Target, cellular retinoic acid-binding protein 1: MPNFAGNWKMRKSENFDELLKALGVNAMLRKVAVAAASNPQVEIRQDGDQFYIKTSTSVRTTEINFHIGEEFDEETVDGRKCKSLATWESENKIHCQQTLVDGDGPKTYWTRELNGDELTLTFGADDVVCTRVYVRE

Starting nanobody: EVQLVESGGGVVQPGGSLRLSCAASGFTFSDYDMSWVRQAPGKGPEWVSRINDDGSKKYYADSVKGRFTISRDNSKNTLYLQMNSLRPEDTALYYCARWTNQLNVWISSSQGTLVTVSS

The site includes the target's helical residues Phe16, Leu19, Met28 and Leu29, its Thr57–Arg60 loop, its Glu75–Lys81 stretch, and its strand residues Phe123 and Arg132. Numbering is sequential along each chain, not by an antibody scheme. Nothing here is measured; all structures and effects on binding are computed.

The first candidate is Tyr32→His + Thr100→Ile. The binder's Tyr32, in CDR1, hydrogen-bonds to target Glu75 and the Gly79 backbone, while Thr100, in CDR3, only grazes target Val77. With these changes, the target is predicted to find the binder a tighter partner, and this becomes the running best.

His32 loses both hydrogen bonds, but Ile100 rests against target Asp78, and binder Asp31 gains a salt bridge to target Lys81. These gains may outweigh the losses, though neither change can be credited alone.

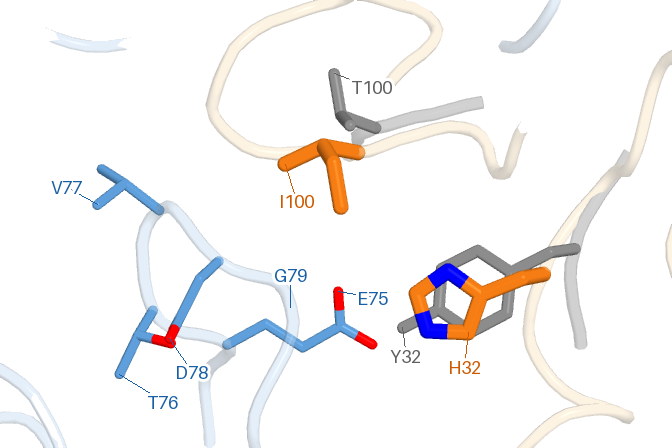
Tyr32→His + Thr100→Ile beside target Glu75, Val77, Asp78 and Gly79, with old side chains gray, new ones orange and target residues blue. Here and below, any dashes link polar atoms that lie close in one sampled model; the text goes by what most predictions agree on, which may be fewer bonds.

Next comes Trp99→Met + Ser108→Gln. Trp99 lies against target Thr57, Val59 and Arg60, and Ser108 brushes target Val25 and Leu29. The model suggests that the pair leaves affinity far lower than in the running best. No reliable pose emerges, so the new contacts are unknown; flexible methionine may be a poor substitute for a broad ring.

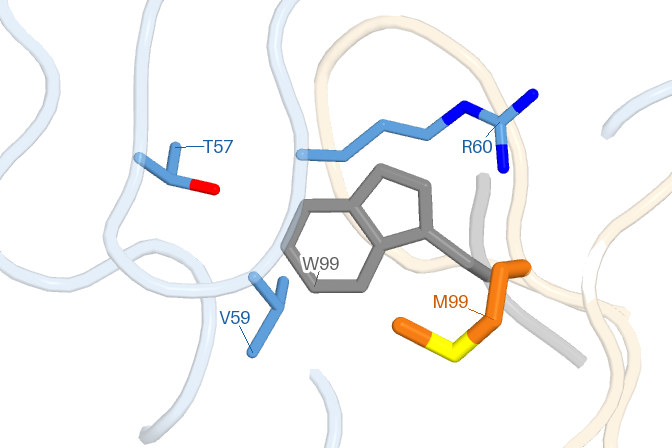
Trp99→Met beside target Thr57, Val59 and Arg60.

Phe27→Leu + Arg98→Lys replaces a ring that skims target Gly79 and an arginine that hydrogen-bonds to the backbone of target Asp78. The complex is expected to form far less readily, and its geometry is uncertain. Lysine keeps the charge but may lack the reach and shape for that hydrogen bond.

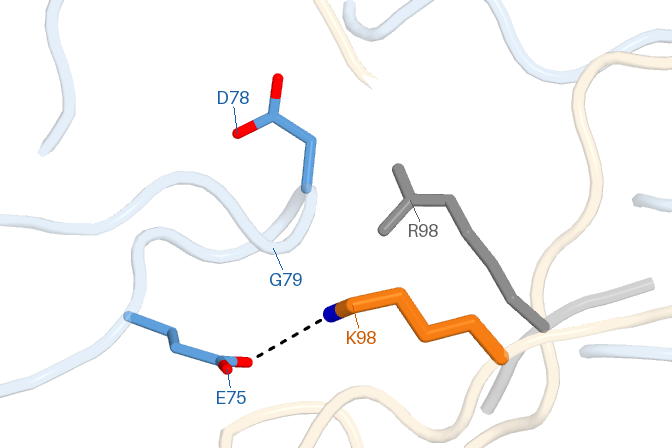
Arg98→Lys near target Glu75, Asp78 and Gly79.

In Asp53→Glu + Asn101→Asp, the original CDR2 aspartate forms a salt bridge with target Arg60, and the asparagine sits against target Thr62. The changes render the binder about as sticky as before in the model, so the running best stands.

Glu53 keeps the bridge, and binder Ser108 settles against target Leu29. Asp101 retains the Thr62 contact and adds its own bridge to Arg60, but lies near the target's negative Glu75. Attraction and repulsion may roughly cancel.

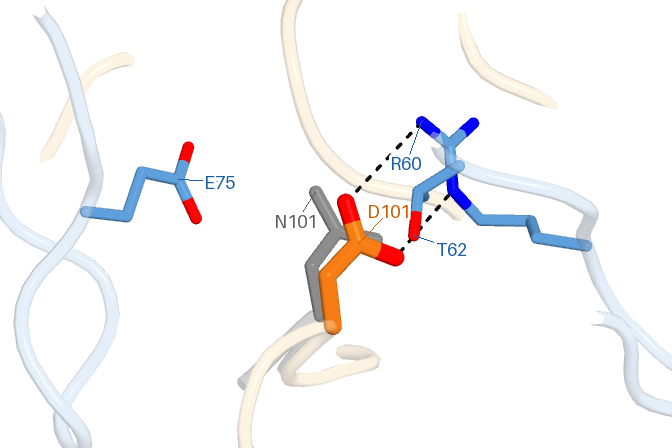
Asn101→Asp among target Arg60, Thr62 and Glu75.

Asn52→Glu + Asp53→Lys alters a residue with no steady target contact and the neighbor that pairs with target Arg60. Predicted binding is far weaker. The model cannot place the binder confidently, but putting a positive side chain opposite arginine plausibly contributes.

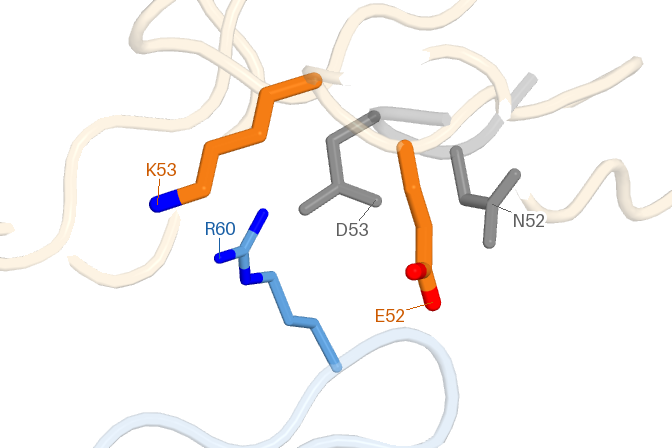
Asn52→Glu + Asp53→Lys near target Arg60.

Asp53→Thr + Leu103→Pro changes the same aspartate along with Leu103, which nestles among target Phe16, Leu19, Val77 and Phe123 and hydrogen-bonds through its backbone to target Arg132. The target is expected to find this candidate a much looser partner, with no dependable pose. Threonine cannot form the salt bridge, and proline may both distort CDR3 and underfill the hydrophobic pocket.

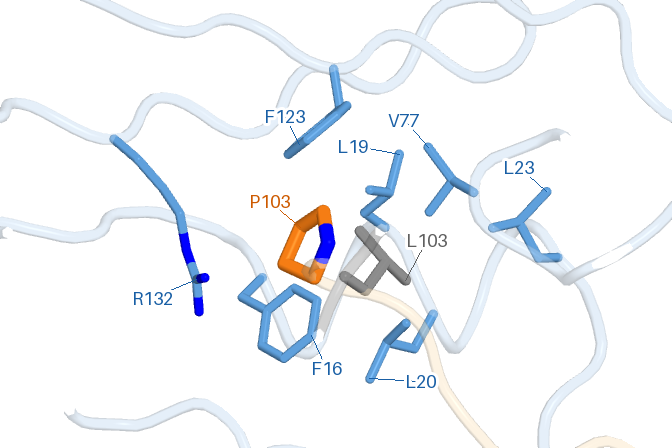
Leu103→Pro among target Phe16, Leu19, Val77, Phe123 and Arg132.

Gly26→Lys + Leu103→Asn involves that pocket leucine and a glycine in slight contact with target Arg80. The model suggests that affinity falls far below that of the running best, and leaves the arrangement unresolved. Asparagine is near leucine in size, but burying its amide among nonpolar groups is probably costly.

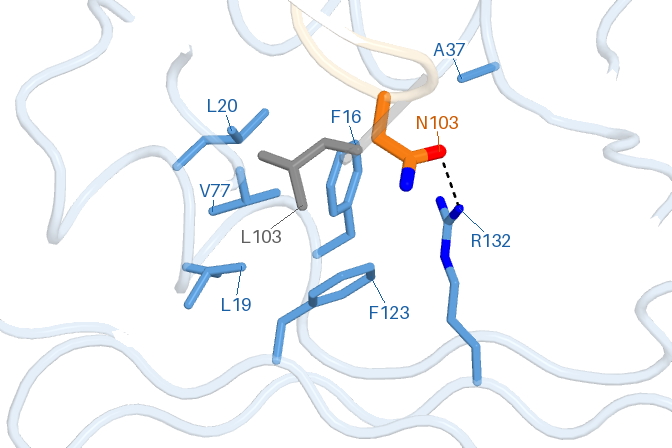
Leu103→Asn among target Phe16, Leu19, Val77 and Phe123.

In Thr28→Val + Asn101→Glu, the outgoing threonine grazes target Lys81 and the asparagine meets target Thr62. This complex is predicted to form much less readily. There is no trustworthy pose to inspect, though glutamate might carry its charge closer to target Glu75 than the shorter aspartate does.

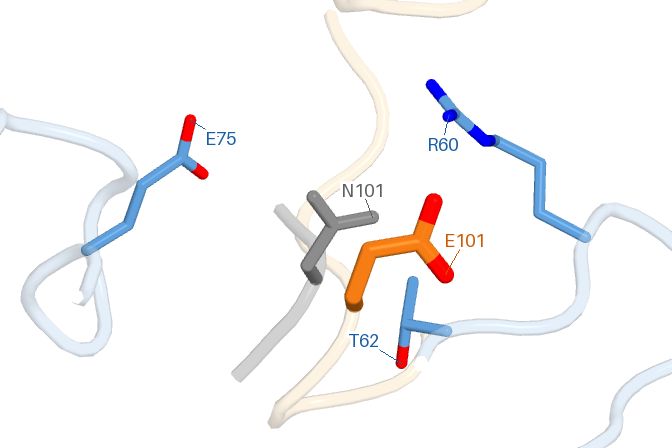
Asn101→Glu near target Arg60, Thr62 and Glu75.

Asn104→Val + Ile107→Val replaces an asparagine resting on target Pro40 and Thr57 and an isoleucine lightly touching target Leu20 and Val25. The pair renders the modelled binder far less sticky, without a settled placement. The old contacts do not explain so large a loss; perhaps β-branched valine at 104 disfavors the loop's shape.

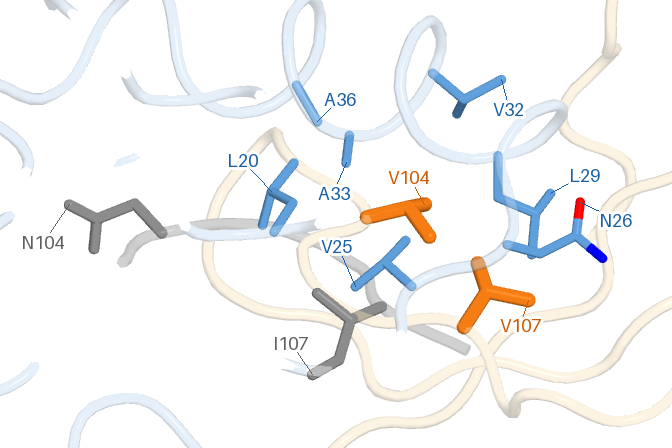
Asn104→Val + Ile107→Val laid onto the earlier design's pose, near target Leu20, Val25, Leu29 and Ala33.

Asp53→Lys + Ile100→Thr changes a salt-bridge partner of target Arg60 and the isoleucine lying against target Asp78. Computed binding is weaker.

Lys53 now faces the like charge of Arg60, and Thr100 only skims target Val77, although binder Ser108 gains contact with target Leu29. Repulsion and lost packing probably share the blame. Since a pose survives here, Lys53 alone may not explain the larger loss when it accompanies Glu52.

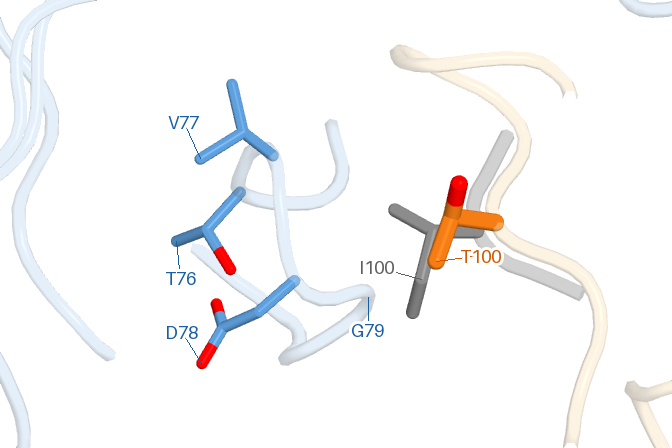
Ile100→Thr beside target Thr76, Val77, Asp78 and Gly79.

Arg98→Lys + Trp99→Tyr takes the residues that bond to the target's Asp78 backbone and cover its Thr57–Arg60 loop. The target is predicted to find the result a far looser partner, and the new contacts cannot be assigned. Both changes preserve chemical class, which suggests that exact shape matters at one or both positions.

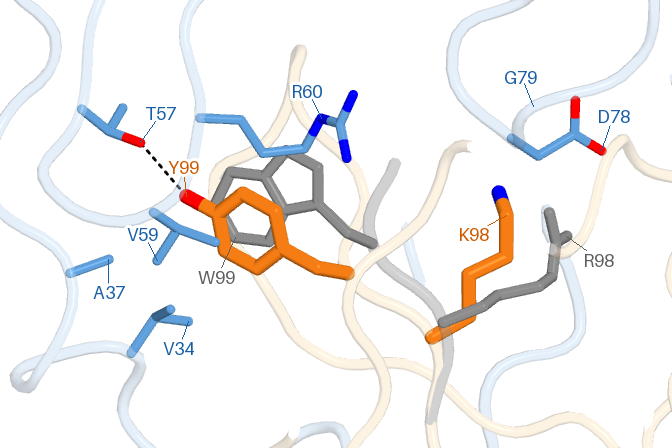
Arg98→Lys + Trp99→Tyr near target Thr57, Val59, Arg60 and Asp78.

Gln102→Arg + Leu103→Trp alters the pocket leucine and a glutamine that hydrogen-bonds to target Glu74 and the Glu75 backbone while touching Val77 and Phe123. The model puts affinity far lower and finds no convincing pose. Two larger side chains may overcrowd this space.

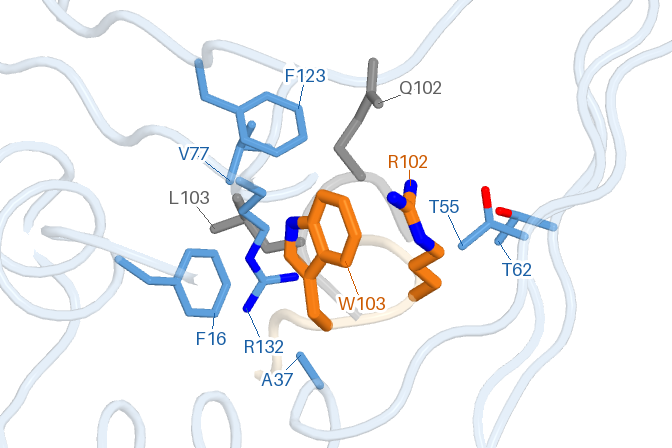
Gln102→Arg + Leu103→Trp among target Phe16, Val77, Phe123 and Arg132.

With Asn101→Trp + Asn104→Val, the contacts in question are target Thr62 for the first asparagine and target Pro40 and Thr57 for the second. The complex is expected to assemble far less readily, and its structure is unclear. Tryptophan may be too bulky, but Val104 also appears in an earlier large predicted loss and could be responsible.

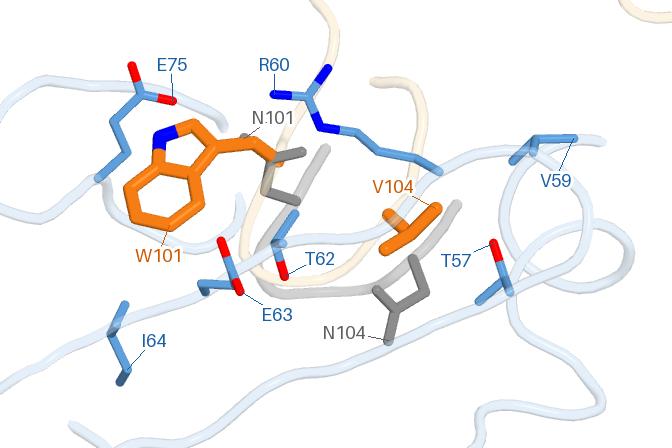
Asn101→Trp + Asn104→Val near target Thr57, Arg60, Thr62 and Glu75.

Leu103→Asp + Val105→Leu changes the pocket leucine and a valine that leans on target Phe16 and Ala33. In the prediction, this makes the binder much less sticky, with no reliable placement. Burying a carboxylate among hydrophobic residues is a likely cost, and Leu105 may add crowding.

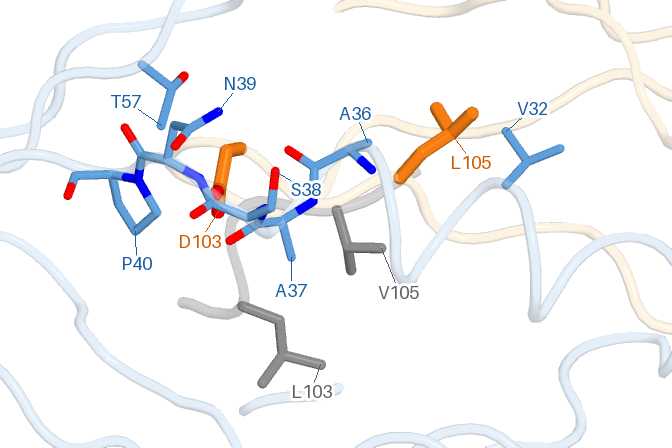
Leu103→Asp + Val105→Leu laid onto the earlier design's pose, near target Ala36, Ala37, Pro40 and Thr57.

Asp33→Tyr + Val105→Ala replaces an aspartate salt-bridged to target Arg60 and the valine against target Phe16 and Ala33. Predicted binding is far stronger, and this becomes the running best.

Tyr33 gives up the bridge and lies against target Val59 and Arg60, while Ala105 scarcely reaches its neighbors. The backbone of binder Asp31 gains a hydrogen bond to Arg60, and binder Asn101 now bonds to target Thr57 and the Thr55 backbone. Meanwhile, binder Gln102 loses target Glu74 and Val77, and Leu103 loses target Leu19. The ring may cover the target loop better while alanine lets CDR3 resettle, but their contributions cannot be separated.

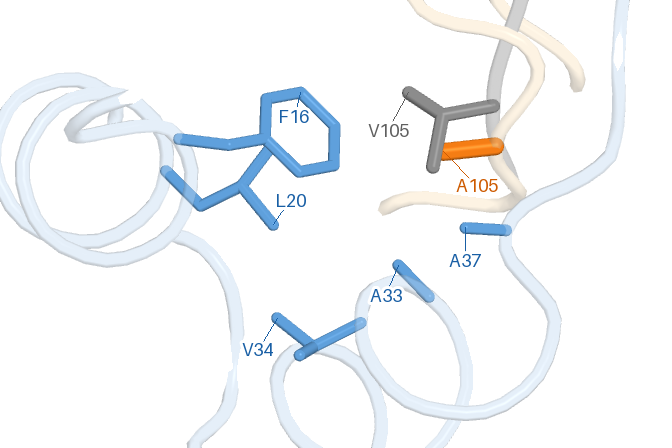
Val105→Ala near target Phe16, Leu20, Ala33 and Ala37.

The best design overall carries Tyr32→His + Asp33→Tyr + Thr100→Ile + Val105→Ala. It is predicted to bind far better than the start, with moderate confidence in the modelled interface.

Final nanobody: EVQLVESGGGVVQPGGSLRLSCAASGFTFSDHYMSWVRQAPGKGPEWVSRINDDGSKKYYADSVKGRFTISRDNSKNTLYLQMNSLRPEDTALYYCARWINQLNAWISSSQGTLVTVSS

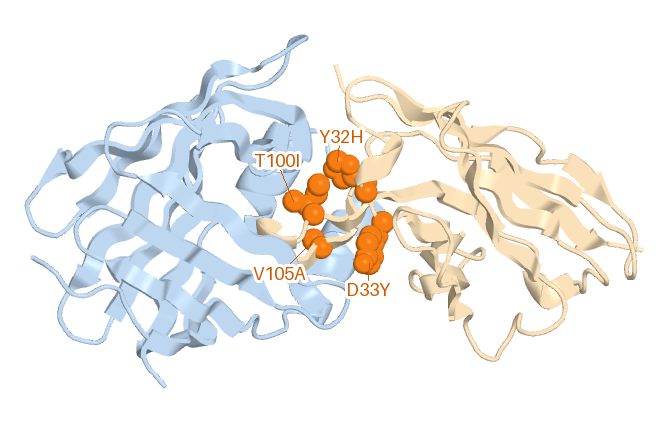
The whole final complex, with the target pale blue, the binder pale orange and side chains that differ from the start as orange spheres.

For this target, the predictions favor a binder with a medium-sized hydrophobic residue, Leu103, against target Phe16, Val77 and Phe123, flanked by the neutral amides Asn101, Gln102 and Asn104. They favor the aromatic Trp99 and Tyr33 over target Val59 and Arg60, with an acidic residue at binder position 53 pairing with that arginine. Along target Asp78 and Gly79, the binder's Arg98 and His32 supply hydrogen bonds and Ile100 supplies packing. A small side chain suits position 105, at least alongside Tyr33.

The predictions disfavor polar residues, proline or tryptophan at binder position 103, a positive charge at 53, glutamate or tryptophan at 101, valine at 104, and even conservative replacements at 98 and 99. Because every candidate pairs two changes, each single-position preference remains an inference.